The binder covers a mixed surface on a DUF4440 domain-containing protein from Acinetobacter. A helix of the target presents aspartates and a lysine, its strands contribute histidine, isoleucines and another lysine, and its loops offer a phenylalanine ring and backbone groups available for hydrogen bonding.

Target sequence: MEDILIKKLEDERFKSIVERRYEDFAKLVHPEMTYTHTSGITDSKQSYLDKLFDGFYDYKWIEHPISKIQIIGDIALVFGEMHCEVLAGNIQKILKNKSLAIWRKENNEWLFYAYQPTPLP

The starting design is a 66-residue helical minibinder: NELDVDALTDEELAAILNYDPDLGAFYREQLAAGLSEEEAKKAAKEMAKKAPPNYQKFLERKRRQQ

The two are predicted to dock like this:
Amino acid sequence: MEDILIKKLEDERFKSIVERRYEDFAKLVHPEMTYTHTSGITDSKQSYLDKLFDGFYDYKWIEHPISKIQIIGDIALVFGEMHCEVLAGNIQKILKNKSLAIWRKENNEWLFYAYQPTPLP
Amino acid sequence: NELDVDALTDEELAAILNYDPDLGAFYREQLAAGLSEEEAKKAAKEMAKKAPPNYQKFLERKRRQQ
């Protein structure tokens, strides 16, 4: 049951970003979220949202197949991939990454807590 | 919307290097290759001139927070 909910939340997190509904995305995100990029740079919730609202990051499409969801208490681990076209500062990037996304349950709500990509060859 | 990259202070450049992860990574690569901080800053500024005007929104927001 909760893995079905986590899958729906993953779908909504990516859909909200592609549709530029960034206030909806922000509601899904934990205040202490860390978002790591393949460059090794990490954004906070606020710095990632700033880049989305500024139009610095502009995601054109995202494919996010899920291979496994593991729920351990209040932590959900989502193993999968993230493939996307994104403009980063108007520079087009086509990304193909294996990914780990982490959700944390607080006050009976699952919030997006961390993201770690690894480039696919 | 026209940012004068050559006029950036060191503090503003450091903030942009954190804001744009690709530019930040480029700066670190120059240091790792043996360039001085001043040489790496100059190289990062040249690369940033290709960047979009949205650095200006970020810098304006950062200045208001100071």

Every structure and every effect on binding described here comes from computation, not from experiment. Each mutant is made from, and compared with, the best design so far, called the reference. Replacements are always in the binder, and target residues are labelled as such.

## Mutant 1: positions 20 and 22

D20→V with D22→S gives a large predicted loss. In the reference, loop residue D20 rests against target F56, and D22 in helix 2 forms a salt bridge with target K93. Serine lacks the charge for that bridge, but the mutant cannot be placed reliably on the target, and either replacement could be responsible.

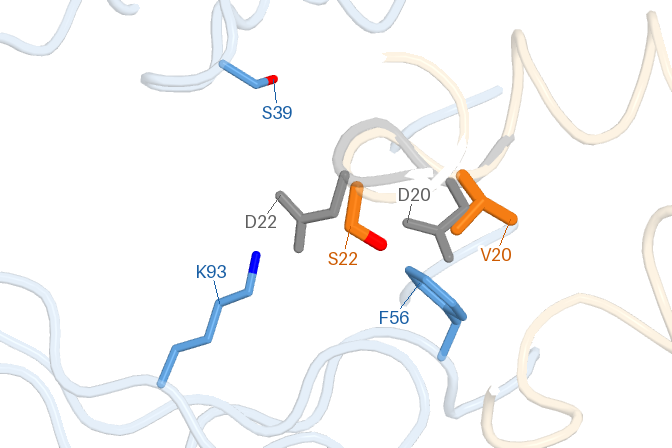
D20→V and D22→S are overlaid on the reference pose near target S39, F56 and K93, with old side chains gray, new ones orange and target residues blue. These views use one predicted model apiece and draw its polar contacts as dashes; the text counts only contacts that most of the models share.

## Mutant 2: positions 19 and 52

Y19→E with P52→T is expected to hurt. Y19 in helix 1 lies against target K51 and F56, with a backbone hydrogen bond to that lysine and a hydrogen bond to target D54. Loop residue P52 meets target G89 and N90. The mutant's pose is uncertain, but glutamate plausibly sacrifices ring packing and brings a negative charge near an aspartate.

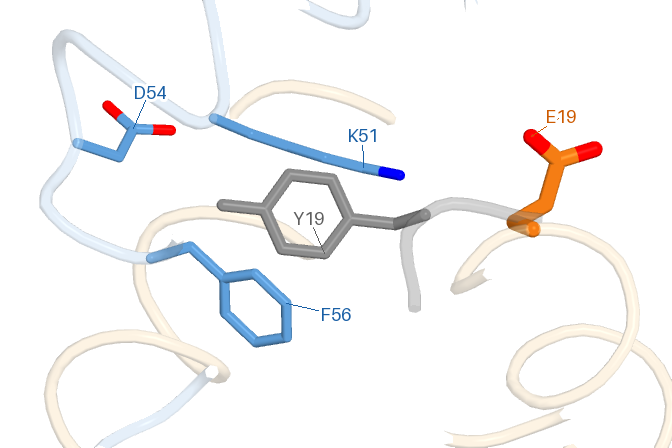
Y19→E is shown with target K51, D54 and F56.

## Mutant 3: position 25

With A25→G, the binder is predicted to bind much more tightly. The alanine in helix 2 only grazes target S39, and glycine grazes target S39 and I41. The main changes lie elsewhere: binder P21 gains a backbone hydrogen bond to target S39 and packing against target K51, and binder Y55 reaches target F56. Binder R28 gives up its hydrogen bond to the backbone of target S39.

Glycine usually destabilizes a helix, but removing the methyl group may let this one settle more closely on the target. This mutant becomes the reference.

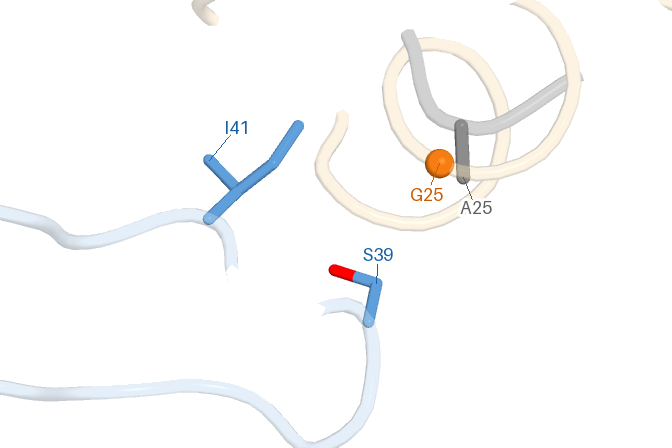
A25→G is shown with target S39 and I41.

## Mutant 4: positions 50 and 61

K50→M with R61→P is expected to make a much weaker binder. K50 in helix 3 has no lasting target contact, whereas R61 in helix 4 forms salt bridges with target D50 and D54. No dependable pose emerges. Proline is the likelier culprit, since it removes the charge and tends to break helices.

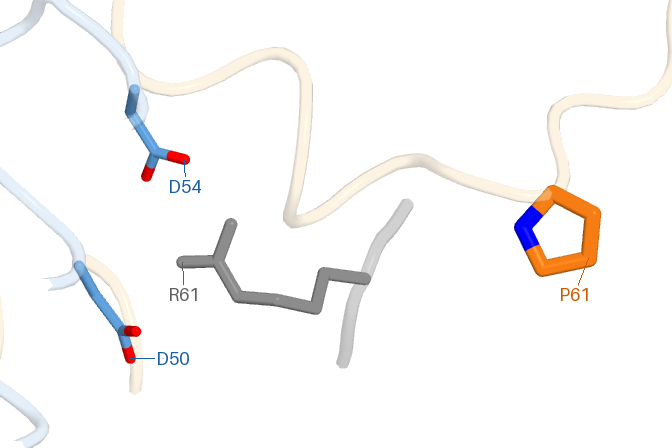
R61→P is overlaid on the reference pose beside target D50 and D54.

## Mutant 5: position 52

P52→W alone produces a large predicted loss. The proline only brushes target G89 and N90, and tryptophan finds no stable partner. The binder shifts, gaining contacts with target Y57 and D50 while its R28, Y55 and K57 lose their packing against target I41, F56 and D54, respectively. Proline restricts the backbone, so its value here may lie in shaping the loop.

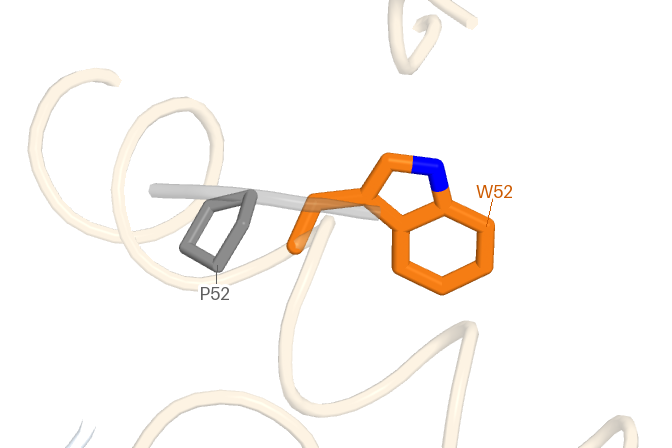
P52→W is shown with the old binder overlaid on the new pose and no target residue close enough to draw.

## Mutant 6: positions 58 and 61

The mutant carrying F58→Y and R61→K is predicted to bind more weakly. In helix 4, tyrosine loses the phenylalanine's faint contact with target D54. Lysine keeps the salt bridges to target D50 and D54, but not arginine's packing against the former. Binder Y55 and K57 also lose their packing. Preserving charge is apparently not enough in this pair.

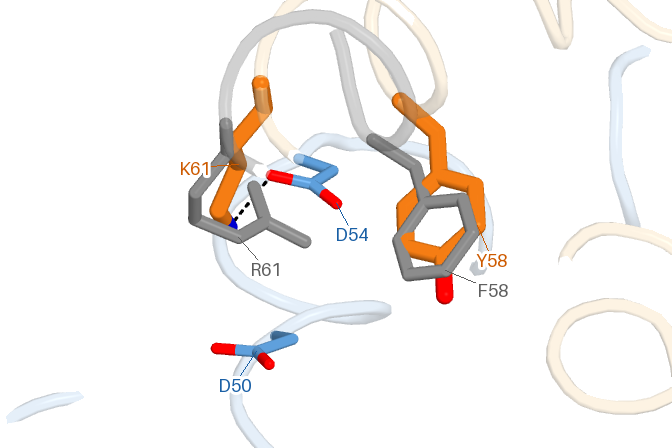
F58→Y and R61→K are shown with target D50 and D54.

## Mutant 7: positions 21 and 52

P21→L with P52→L is expected to hurt greatly. In helix 2, L21 still lies against target H37 and I41, but loses the proline's contact with target K51 and backbone hydrogen bond to target S39. L52 makes no persistent contact. Hydrophobicity alone does not seem to stand in for these prolines, although their separate contributions are unresolved here.

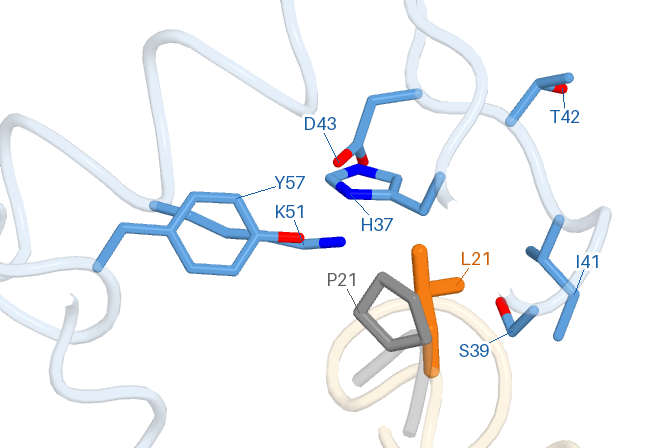
P21→L is shown among target residues including H37, S39, I41 and K51.

## Mutant 8: positions 15 and 47

A15→L with M47→E brings a predicted gain. Neither site, in helices 1 and 3 respectively, holds a target contact before or after. Yet binder P53 now packs against target I91, and binder N54 meets target G89 through packing and a hydrogen bond between their backbones. The effect appears indirect, perhaps through the position of this loop, and cannot be assigned to one replacement. Both enter the reference.

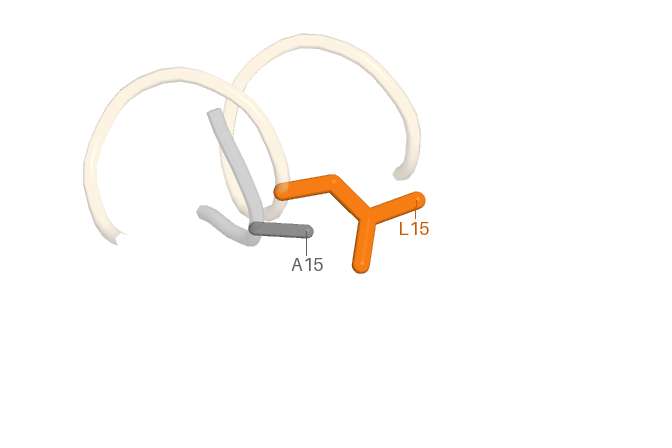
A15→L is shown with no target residue close enough to draw.

## Mutant 9: positions 21 and 54

P21→E with N54→F is expected to yield a weaker binder. E21 gains a salt bridge to target K93 but loses the backbone hydrogen bond to target S39 and the contact with target K51. F54 spreads over target G55, F56, G89 and N90 without the asparagine's backbone hydrogen bond. Binder R28 trades packing for a hydrogen bond, and binder P53 and Y55 release target I91 and F56. The new contacts apparently do not repay those displaced.

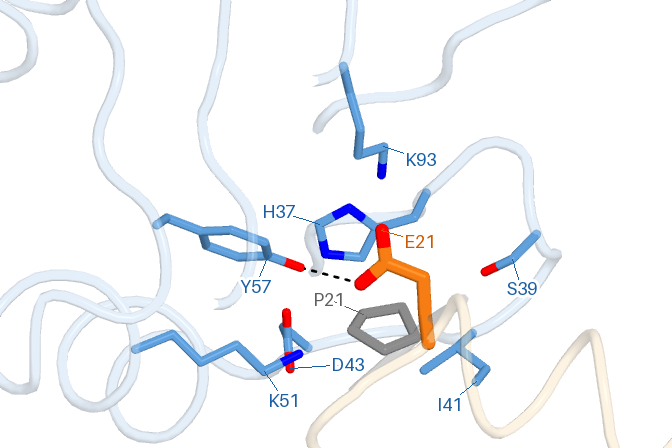
P21→E is shown among target residues including H37, S39, I41 and K93.

## Mutant 10: positions 20 and 53

D20→Q with P53→L leads to a large predicted loss. In the reference, D20 contacts target F56, and P53 sits against target G89 and I91. Both are loop residues, so altered loop shapes are a possible cause, but the mutant's placement is too uncertain to tell.

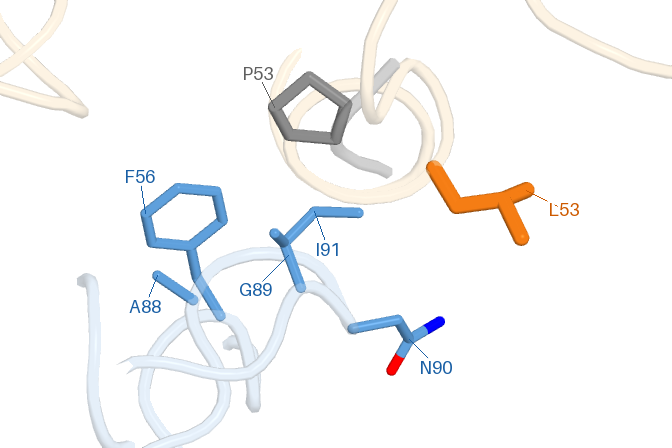
P53→L is overlaid on the reference pose near target F56, G89 and I91.

## Mutant 11: positions 51 and 53

With A51→L and P53→N, the binder is predicted to bind far more weakly. Loop position 51 only skims target I91 in either form, while N53 loses the proline's packing against target G89 and I91. Binder P21 and P52 pick up contacts, but binder N54 loses its backbone hydrogen bond and Y55 leaves target F56. A flexible, polar residue may be a poor substitute for a rigid ring beside isoleucine.

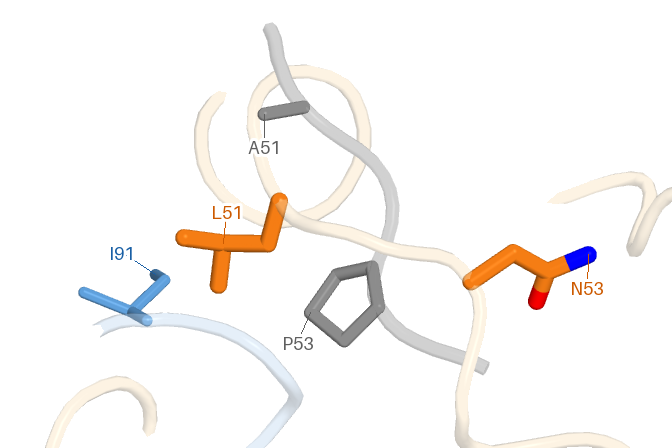
A51→L and P53→N are shown near target I91, with the old binder overlaid on the new pose.

## Mutant 12: positions 28 and 52

R28→Q with P52→V is expected to hurt substantially. R28 in helix 2 leans on target I41, which the shorter glutamine no longer does, and valine loses the proline's light contact with target G89 and I91. Despite new contacts from binder D22 and K57, the loop residues P53, N54 and Y55 each lose an interaction. This again suggests a shaping role for P52.

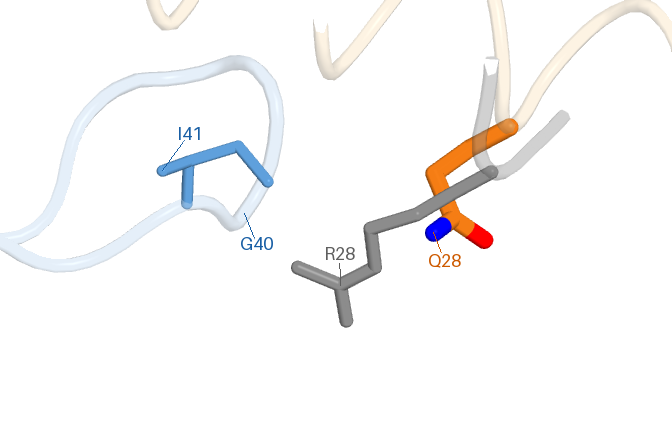
R28→Q is shown with target G40 and I41.

## Mutant 13: positions 29 and 48

E29→Q with A48→L is expected to help. These sites, in helices 2 and 3, make no sustained target contact in either design, so the contacts do not explain the predicted gain. Both replacements are carried forward in the new reference.

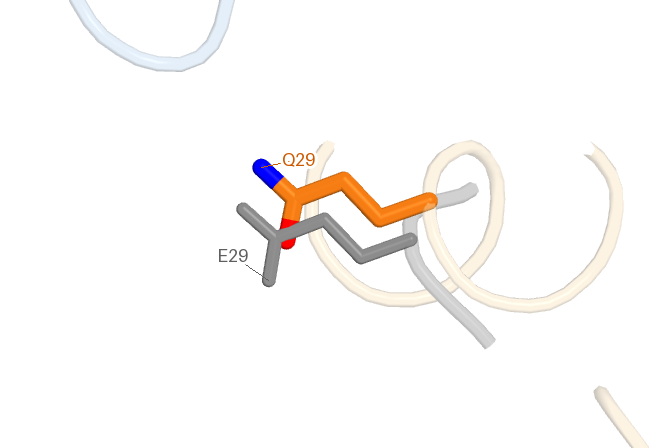
E29→Q is shown with no target residue near enough to draw.

## Mutant 14: positions 19 and 22

Y19→Q with D22→Q causes a large predicted loss. Glutamine can form hydrogen bonds, but offers neither the ring that lies against target K51 and F56 nor the charge that pairs with target K93. Without a trustworthy pose, this explanation rests on the reference contacts alone.

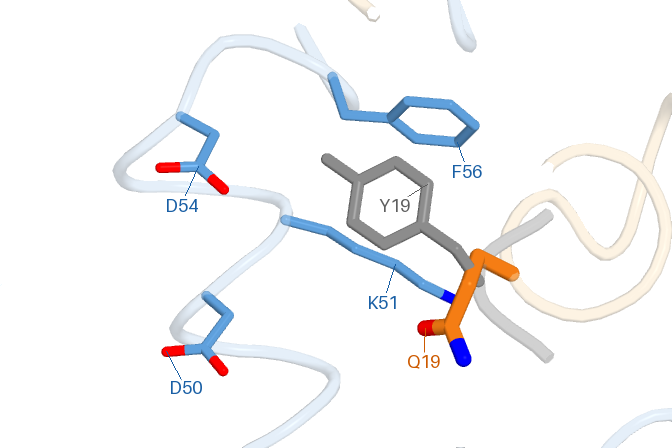
Y19→Q is shown with target D50, K51, D54 and F56.

## Mutant 15: positions 54 and 55

The mutant with N54→Y and Y55→F is expected to be a much weaker binder. Y54 contacts target F56 and G89 but lacks the backbone hydrogen bond to the glycine, while F55 stays against target F56. Binder P53 comes away from target G89 and I91 as P52 moves onto target N90 and I91. A bulky ring at position 54 may rearrange the loop, though losing the Y55 hydroxyl could also matter.

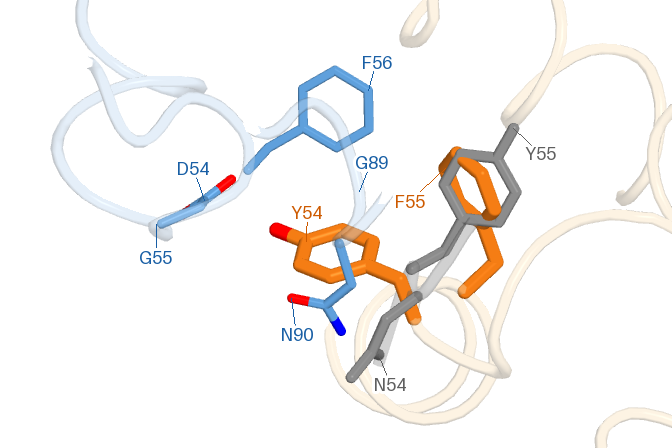
N54→Y and Y55→F are shown near target F56, G89 and N90.

## Mutant 16: positions 21 and 58

P21→F with F58→H gives a large predicted loss. P21 nestles among target H37, S39, I41 and K51, whereas F58 scarcely reaches target D54. The mutant has no well-defined placement, and one possible reason is that phenylalanine overfills the proline's site.

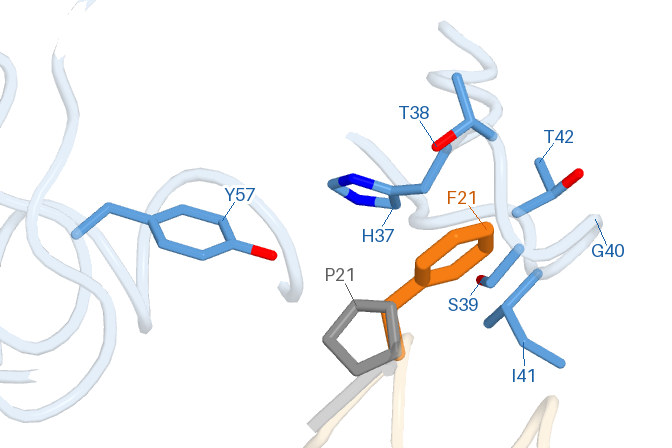
P21→F is overlaid on the reference pose near target H37, S39, I41 and Y57.

## Mutant 17: positions 25 and 54

Given G25→Y and N54→Y, the binder is predicted to bind much more weakly. Y25 makes only glancing contact with target S39. Y54 packs broadly and hydrogen-bonds to target N90, but the backbone bond to target G89 disappears, as does binder P53's packing there. Binder P21 also loses the interactions it gained with A25→G, which supports the idea that position 25 needs to be small.

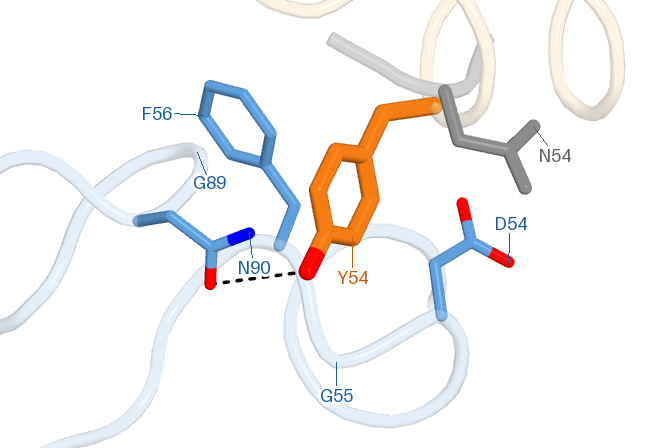
N54→Y is shown near target G55, F56, G89 and N90, with the old binder overlaid on the new pose.

## Mutant 18: position 21

P21→S alone is expected to hurt greatly. Serine retains the contacts with target H37 and I41 and the backbone hydrogen bond to target S39, and even adds a hydrogen bond to target Y57. Packing against target K51 is lost. This isolated replacement suggests that the proline ring, through its nonpolar surface or its rigidity, is worth more than an added polar contact.

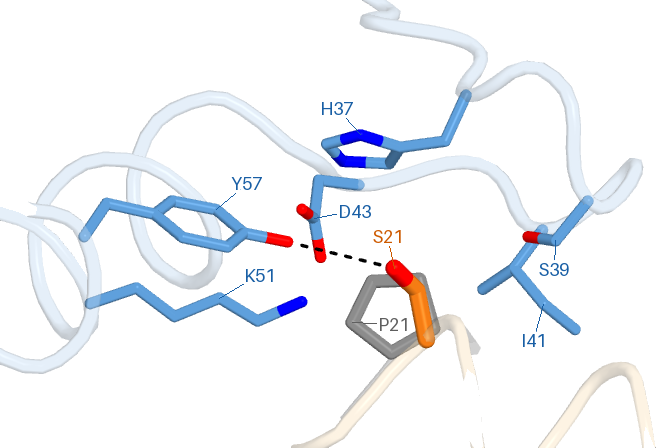
P21→S is shown among target residues including S39, I41, K51 and Y57.

## Mutant 19: positions 20 and 54

D20→N with N54→D results in a large predicted loss. N20 still rests on target F56, but D54 of the binder loses the asparagine's packing and backbone hydrogen bond with target G89. Binder A51 takes over from P53 against target I91. Both replacements nearly preserve shape, so the relocated negative charge is a plausible cause.

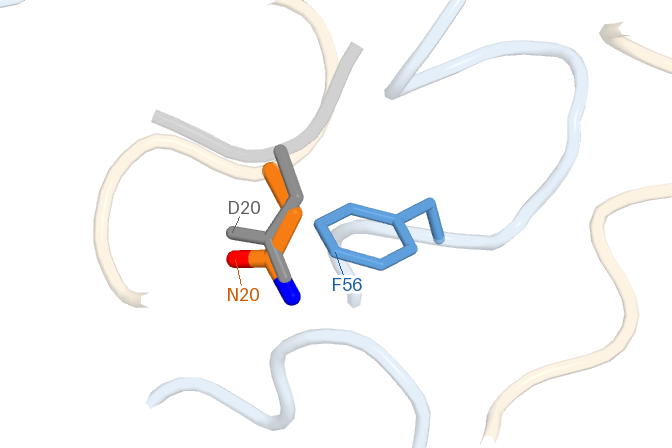
D20→N is shown with target F56.

## The resulting design

The best design is mutant 13, which carries A15→L, A25→G, E29→Q, M47→E and A48→L. Its interface is modelled with confidence, and it is predicted to bind far more tightly than the starting design.

Final sequence: NELDVDALTDEELALILNYDPDLGGFYRQQLAAGLSEEEAKKAAKEELKKAPPNYQKFLERKRRQQ

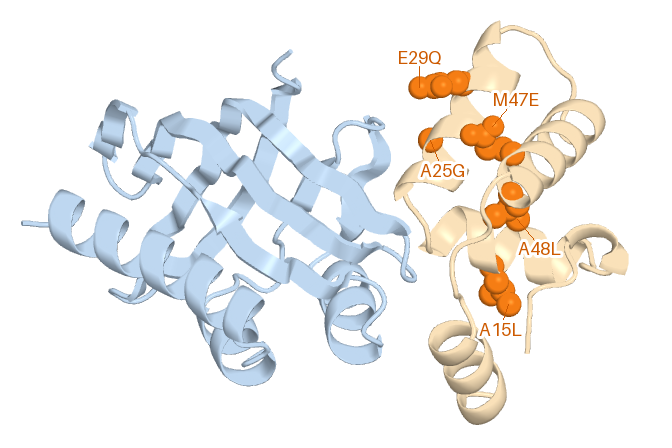
The final complex is shown with the target pale blue, the binder pale orange and the side chains that differ from the start as orange spheres.

## What this target wants from a binder

The predictions favor an interface built around binder positions 19 to 22: tyrosine at 19 against target K51, D54 and F56, aspartate at 20 beside target F56, proline at 21 against target H37, I41 and K51, and an acidic residue at 22 for target K93. Nearby, they favor glycine at 25 and a long arginine side chain at 28 over target I41.

In the binder's later loop, they favor prolines at 52 and 53, asparagine at 54 with its backbone bonded to target G89, and tyrosine at 55 against target F56. Binder K57 and R61 suit the acidic patch of target D50 and D54. The evidence is most direct at positions 21, 25 and 52, where replacements are made singly.

The predictions argue against replacing the interface prolines, removing the salt bridges, or adding bulky rings at 21, 25, 52 or 54, even when new contacts appear. Every predicted gain comes from positions at the edge of the interface or outside it, with the main contacting side chains left in place.